# Shaping a nanobody for a bacterial thiamine-binding domain protein

The target is a bacterial protein annotated as containing a thiamine-binding protein domain, and the sequence here may cover only one domain.

Target sequence: MKVHEFTLILTADPNEEEADRLYSIIDDGTIATIGGVPQIHFHREASSLEEAIGSALENVKIAGFDAIRVEIEPQLLVHKTQAFQTEQPL

Starting nanobody (VHH): QWQLVESGGGLVQAGGSLRLSCTASGFSLSSYSMGWYRQTAGNEREWVAFINRKGRAVYADSVKGRFTISRDNAKNTVYLQMNSLKPEDTAVYYCATISLTPGPSISWGQGTPVTVSS

Predicted complex (target, then binder):
């Protein structure tokens, strides 16, 4: 099991009561609206990234929300630290 | 074999109280967010309360101030304290686990009927 970091971009901006409902289901994410874009940033423990994202999508659906996009920040230092990660190119 | 078993339902007069219990066997509730739902005949199940693994809870507007969800991970049990009961609270109440891992996202108990008479 590893901790996976990703962001779900929501189809709607949760109000205060809706955010409370989301937070009563998930405890490994942070809800934010950045530049008018409602989103949840996850740090989810799972066997794979696919499993982490899949379970998170189902959790937000139970809370009454849908995601339109999943964003994963590439490790900006991966290109430069790949010289530092001598044994495994990604 | 794993299961959820609800108990504590029954017949109660309006204004009365009931405490529902949901006990898991074969697995630990500590890894799940938990919920109570209710269903009347001919209608979809509706959520009543949720509680995450850290104890943060939320309630449907229709039960706010009257119902309290709680969990006791040491007893592998989640509770719903229902006070100031009204005839419109009459329903079958279902305990649910909400998974934060792959697999079924919701798992249900068999339900416990609650009847509130005037």
């Amino acid at each position: 099991m590893k901790v996976h970091e990703f962001t779900l971009i929501l189809t709607a901006d949760p109000n205060e009561e809706e955010a409370d409902r989301l937070y009563s289901i998930i405890d490994d994410g942070t809800i934010a609206t950045i530049g008018g874009v409602p989103q949840i940033h996850f740090h989810r423990e799972a066997s794979s990234l696919e499993e982490a994202i899949g379970s998170a999508l189902e959790n937000v659906k139970i809370a009454g929300f849908d995601a339109i996009r999943v964003e994963i920040e590439p490790q900006l230092l991966v290109h430069k630290t790949q010289a530092f990660q001598t044994e495994q190119p990604l | 074999q794993w299961q959820l078993v609800e108990s504590g339902g029954g017949l109660v007069q309006a204004g009365g109280s009931l405490r529902l219990s949901c006990t898991a066997s074969g697995f630990s509730l500590s890894s799940y967010s938990m919920g109570w739902y209710r269903q009347t005949a001919g209608n979809e199940r509706e959520w009543v309360a949720f509680i995450n693994r850290k104890g943060r809870a939320v309630y449907a507007d229709s039960v706010k101030g009257r119902f309290t969800i709680s969990r006791d991970n040491a007893k592998n049990t989640v509770y719903l304290q229902m006070n100031s009961l009204k005839p419109e609270d009459t329903a079958v109440y279902y305990c649910a686990t909400i998974s934060l891992t792959p697999g079924p996202s919701i798992s249900w108990g068999q339900g416990t009927p609650v009847t509130v008479s005037s």

The site on the target combines two helical stretches, Glu17 to Ile25 and Glu51 to Ile62, with loop residues Ile26 and Asp27 and strand residue Arg44. Numbering runs sequentially along each chain and follows no antibody scheme.

All structures are modelled, and every verdict on binding is a prediction drawn from them, not a measurement. Each trial makes one change to the current lead, the best design so far, beginning with the starting nanobody.

## CDR2 along the first helical stretch

Trial 1. Binder Ala57 only grazes target Ser24. What does Ala57Glu do?

Prediction: The calculation disfavors it. Glutamate also just grazes Ser24. Elsewhere, binder Lys54 gains a hydrogen bond to the target's Asp27 backbone, and binder Leu100 loses contact with target Ile26. These shifts do not clearly explain the result.

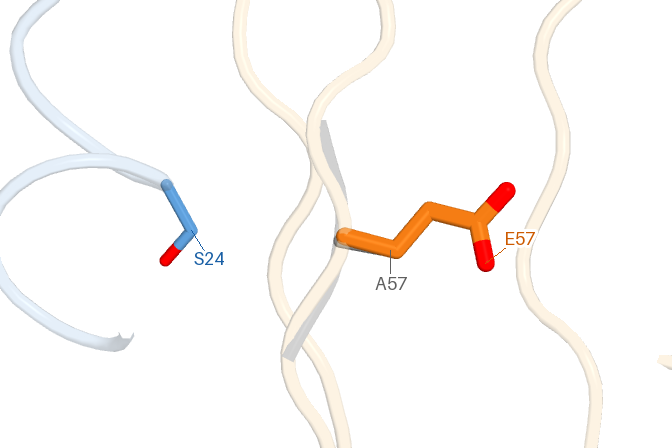
Ala57Glu beside target Ser24, with the old side chain gray, the new one orange and the target's residues blue. In every panel, a dashed line is a polar contact in that particular model; the text counts only contacts that most of the models share.

Trial 2. Binder Asn52 hydrogen-bonds to the target's Tyr23 backbone, pairs backbone to backbone with Ser24, and rests against Ser24 and Ile25. How does Asn52Ser fare?

Prediction: It is far inferior by the score, and no reliable bound arrangement emerges. Serine is probably too short to reproduce the amide's hydrogen bonding.

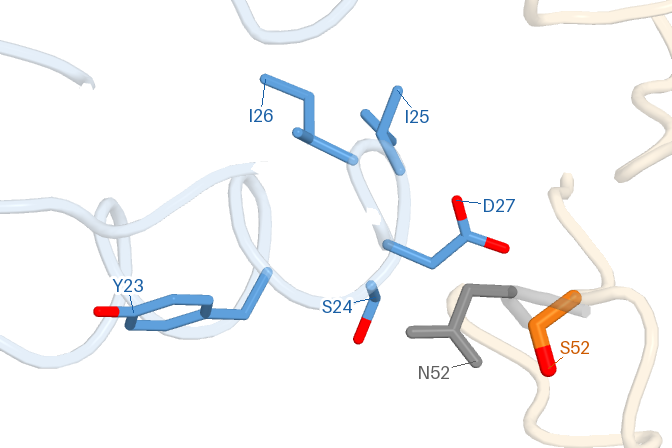
Asn52Ser with target residues Tyr23 through Asp27.

Trial 3. What if the same asparagine, set against target Tyr23, Ser24 and Ile25, undergoes Asn52Gly?

Prediction: This is predicted to diminish binding greatly, and the nanobody cannot be placed with confidence. Glycine can still form backbone bonds, which suggests that the asparagine side chain is what matters.

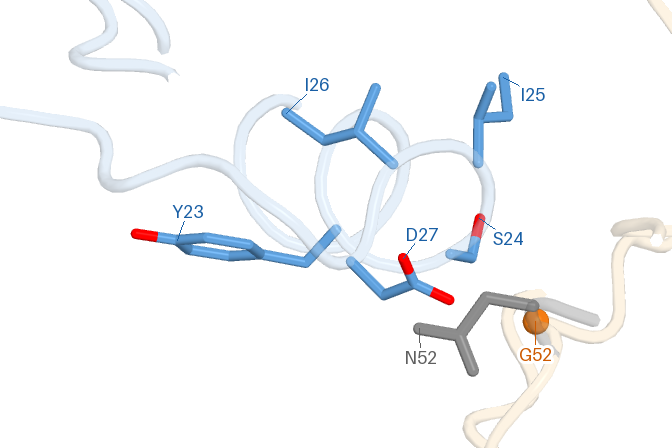
Asn52Gly laid onto the earlier design's pose, with target Tyr23 through Asp27.

Trial 4. Binder Val58 lies against target Asp20, Arg21 and Ser24. What follows from Val58Trp?

Prediction: The variant underperforms badly in silico, with no trustworthy placement on the target. The large indole ring may be hard to fit so close to the helix.

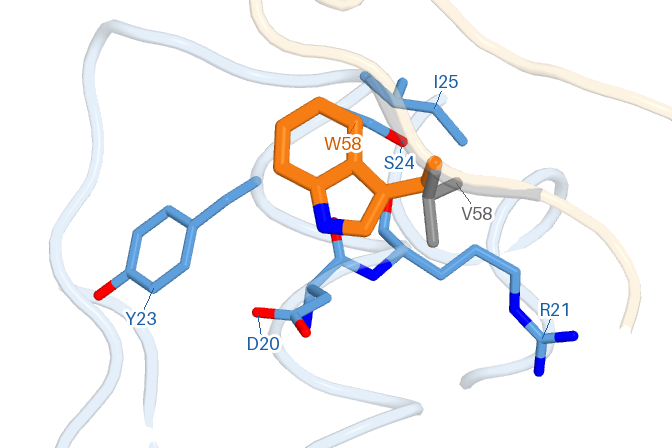
Val58Trp laid onto the earlier design's pose, near target Asp20, Arg21 and Ser24.

## CDR1 and CDR3 around target Ile25

Trial 5. In CDR1, binder Ser33 touches target Ile25 and hydrogen-bonds to its backbone. What is the effect of Ser33Val?

Prediction: It is predicted to be very harmful, leaving the bound geometry uncertain. Valine has no hydroxyl, so losing that hydrogen bond is a likely cause.

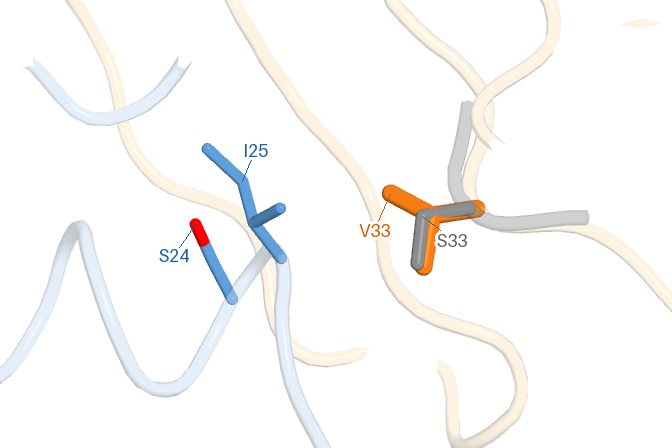
Ser33Val beside target Ser24 and Ile25.

Trial 6. In CDR3, binder Leu100 leans on target Ile26 and Arg44. How does Leu100Gln compare?

Prediction: It is inferior by the score. Glutamine keeps the Arg44 contact, hydrogen-bonds to the target's Ile25 backbone, and bonds through its own backbone to target Ser55. Binder Lys54 also gains a bond to the target's Asp27 backbone. The added bonds may not repay the cost of removing water from a polar amide.

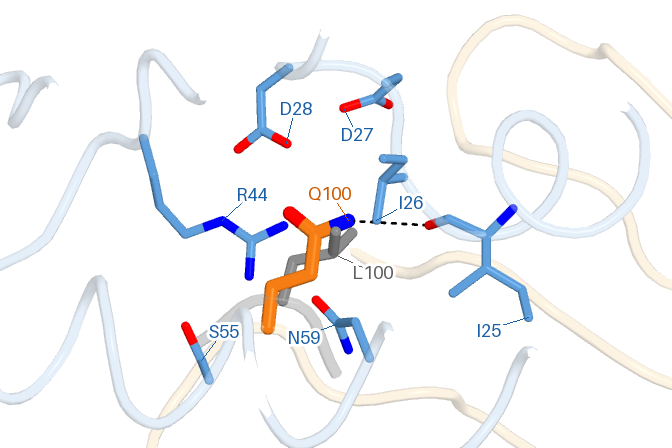
Leu100Gln among target Ile25, Ile26, Arg44 and Ser55.

Trial 7. Binder Ser33 still contacts target Ile25 and bonds to its backbone. What does Ser33Thr do?

Prediction: It is predicted to boost binding and becomes the current lead. Threonine keeps both interactions. Binder Asn52 and Lys54 gain hydrogen bonds to the backbones of target Ile26 and Asp27, respectively, and the binder's Ala57 backbone bonds to target Ser24. Binder Ile98 loses contact with target Ile25, as does binder Leu100 with target Ile26. The extra methyl group may settle the neighboring loops while the hydroxyl holds its bond.

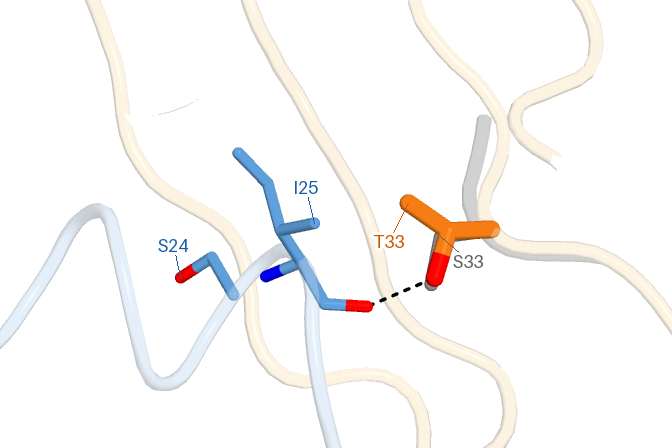
Ser33Thr beside target Ser24 and Ile25.

Trial 8. With Thr33 in place, binder Leu100 touches target Arg44 and bonds through its backbone to target Ser55. How does Leu100Gln fare here?

Prediction: The calculation strongly disfavors it. Glutamine again reaches the target's Ile25 backbone and Arg44, but the Ser55 bond is gone. This position seems to prefer a nonpolar side chain.

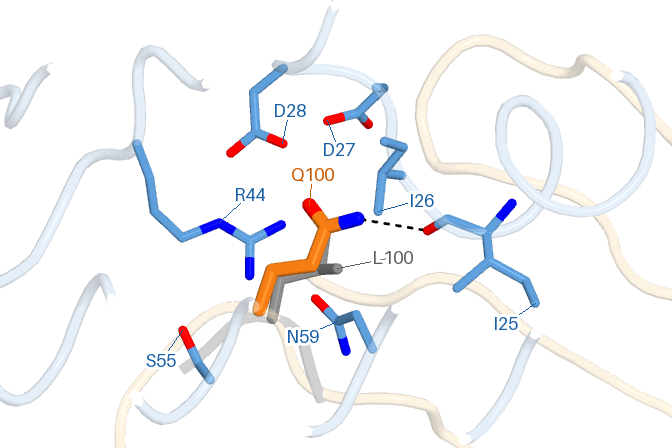
Leu100Gln with target Ile25, Arg44 and Ser55.

## The two helical faces

Trial 9. In CDR3, binder Ser105 sits against target Glu58. What comes of Ser105Ala?

Prediction: The variant outperforms the current lead in silico and replaces it. Alanine keeps the Glu58 contact, while a salt bridge between binder Lys64 and target Glu17 is lost. The serine hydroxyl appears dispensable, but the contacts do not explain the gain.

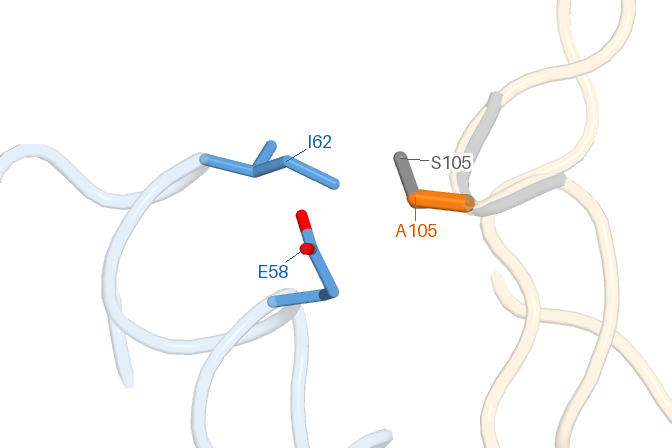
Ser105Ala near target Glu58 and Ile62.

Trial 10. Binder Val58 rests on target Asp20, Arg21 and Ser24. What happens with Val58Ser?

Prediction: The change is predicted to be helpful and is carried forward with Thr33 and Ala105. Serine hydrogen-bonds to target Ser24, which loses its bond to the binder's Ala57 backbone, and binder Asn52 gains contact with target Ile25. A small polar group probably matches the Ser24 hydroxyl better than valine does.

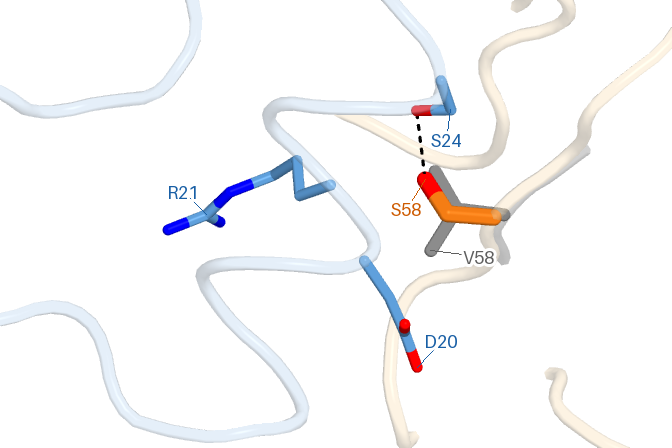
Val58Ser facing target Asp20, Arg21 and Ser24.

## The target backbone from Tyr23 to Asp27

Trial 11. Binder Asn52 now bonds to the backbones of target Tyr23, Ser24 and Ile26, and lies against Ser24 and Ile25. What does Asn52Thr do?

Prediction: It is predicted to diminish binding sharply. Threonine touches target Ser24, Ile25 and Asp27 but makes none of those bonds. Binder Arg53 and Lys54 each lose an interaction with target Asp27, and binder Phe50 parts from target Ile62. As with serine and glycine, the missing amide is the likely cause.

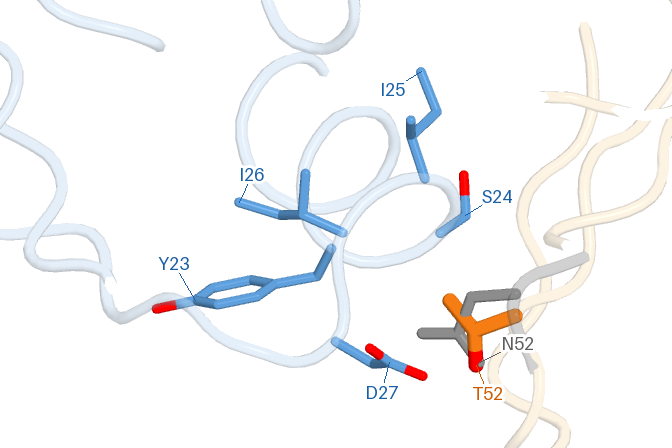
Asn52Thr with target residues Tyr23 through Asp27.

Trial 12. Binder Thr33 touches target Ile25 and bonds to its backbone. How does Thr33Ile compare?

Prediction: It is far inferior by the score. Isoleucine keeps the contact but cannot make the bond. Binder Asn52 loses its bond to target Ile26, although it and binder Arg53 gain interactions with target Asp27. Together with the valine result, this points to a need for a hydroxyl.

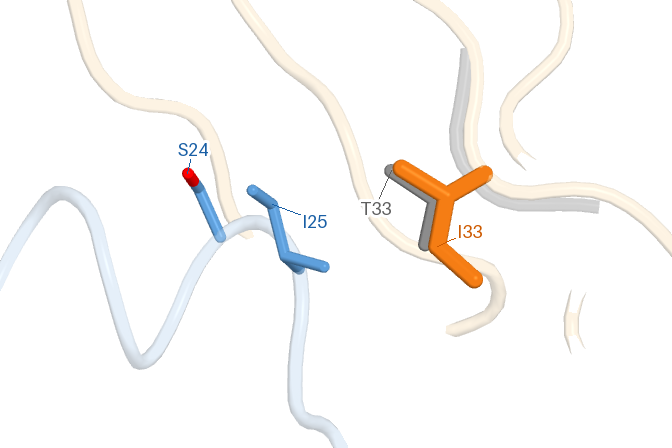
Thr33Ile beside target Ser24 and Ile25.

## The flanks of the site

Trial 13. Binder Ser58 hydrogen-bonds to target Ser24. What follows from Ser58Trp?

Prediction: The calculation disfavors it. Tryptophan lies against target Asp20 and Arg21 without the Ser24 bond. Binder Phe50 leaves target Ile62, and binder Asn52 trades contact with target Ile25 for Asp27. The ring's bulk probably displaces its neighbors.

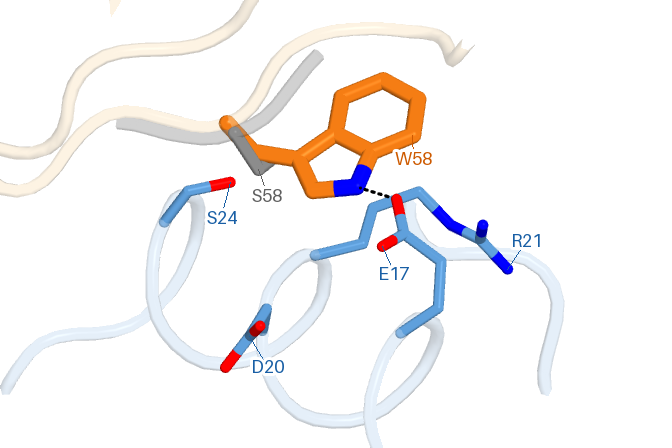
Ser58Trp facing target Glu17, Asp20, Arg21 and Ser24.

Trial 14. Binder Leu100 meets target Arg44, and its backbone bonds to target Ser55. What is the effect of Leu100Trp?

Prediction: It is predicted to be harmful. Tryptophan spreads across target Ile26, Asp28 and Arg44, but the Ser55 bond disappears, as does one from the binder's Ser99 backbone to target Asn59. Fitting the ring may pull CDR3 away from that helix.

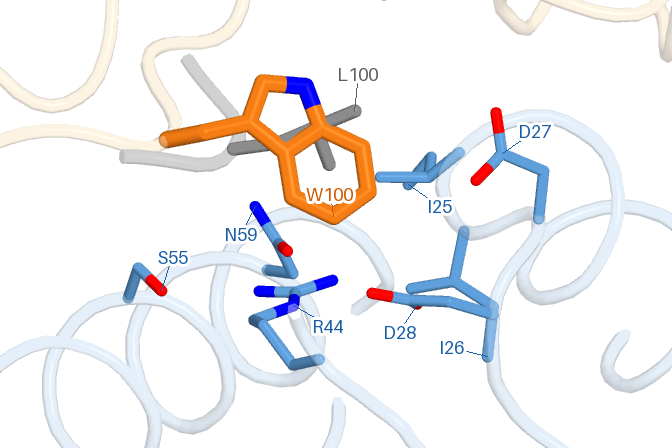
Leu100Trp among target Ile26, Asp28, Arg44, Ser55 and Asn59.

Trial 15. Binder Ala105 touches target Glu58. What happens with Ala105Tyr?

Prediction: The change is predicted to be harmless but brings no clear gain, so alanine stays. Tyrosine contacts target Ser55 as well as Glu58, suggesting that there is spare room here.

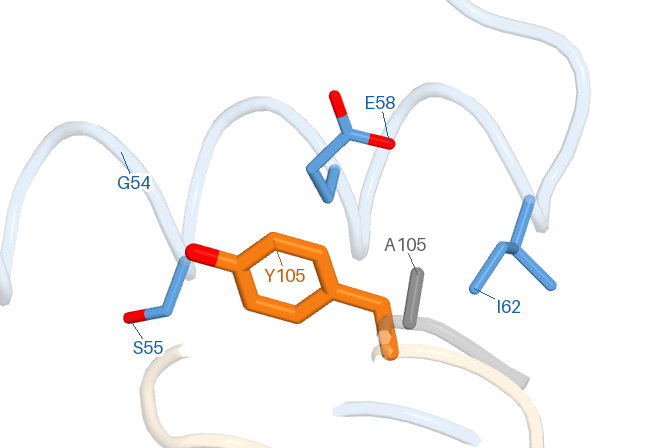
Ala105Tyr near target Gly54, Ser55, Glu58 and Ile62.

Trial 16. At the same contact with target Glu58, how does the binder change Ala105Pro fare?

Prediction: The two designs are about level by the score, and the current lead stands. Proline keeps the Glu58 contact, and the loop apparently tolerates its restricted backbone.

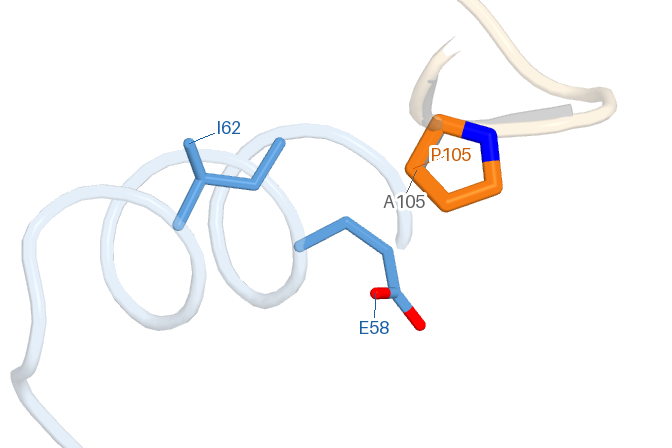
Ala105Pro near target Glu58 and Ile62.

## Between the helices

Trial 17. Binder Phe50 in CDR2 contacts target Arg21, Ser24, Ile25 and Ile62. What does Phe50Gln do?

Prediction: It underperforms in silico. Glutamine still touches target Ser24 and Ile25, and hydrogen-bonds to Ser24 and the Arg21 backbone. However, it no longer reaches Ile62, and binder Ser58 loses its bond to target Ser24. An aromatic ring probably covers the two isoleucines better than an amide can.

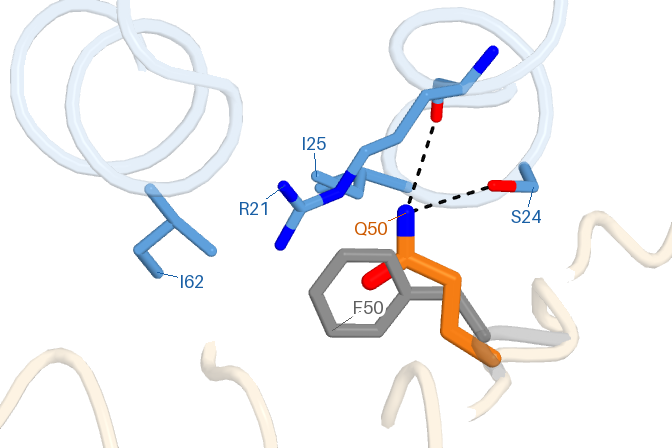
Phe50Gln with target Arg21, Ser24, Ile25 and Ile62.

## The whole interface

The best design overall is Ser33Thr/Val58Ser/Ser105Ala. It is far superior to the starting nanobody by the score, and its interface is predicted with confidence.

Final sequence: QWQLVESGGGLVQAGGSLRLSCTASGFSLSSYTMGWYRQTAGNEREWVAFINRKGRASYADSVKGRFTISRDNAKNTVYLQMNSLKPEDTAVYYCATISLTPGPAISWGQGTPVTVSS

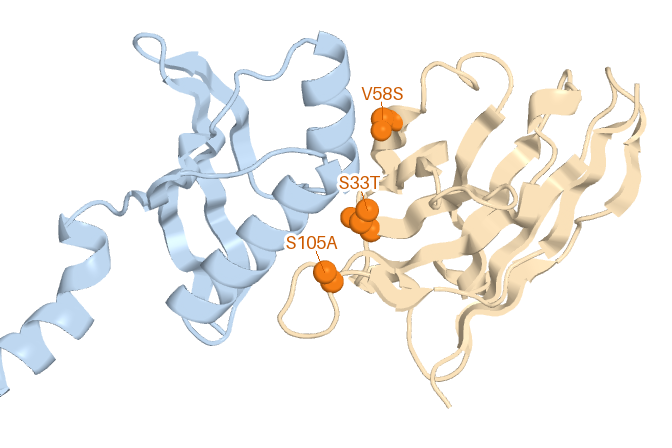
The final complex, with the target pale blue, the binder pale orange and the side chains that differ from the start as orange spheres.

The predictions favor a binder that hydrogen-bonds to the target's backbone from Tyr23 to Asp27. On the binder, that calls for asparagine at 52 and a small hydroxyl side chain at 33, preferably threonine, with serine at 58 to pair with target Ser24. They also favor aromatic Phe50 across target Ile25 and Ile62, and medium-sized, nonpolar Leu100 against target Arg44. Binder position 105 prefers alanine to serine and accepts tyrosine or proline about as well. Binder Arg53 and Arg56 form modelled salt bridges with target Asp27 and Asp20, respectively, though no trial tests them.

The calculation disfavors replacing the binder's Asn52, removing the hydroxyl at 33, putting glutamate at 57, or placing tryptophan at 58 or 100. It also disfavors glutamine at 50 or 100, even though glutamine makes new hydrogen bonds at both positions.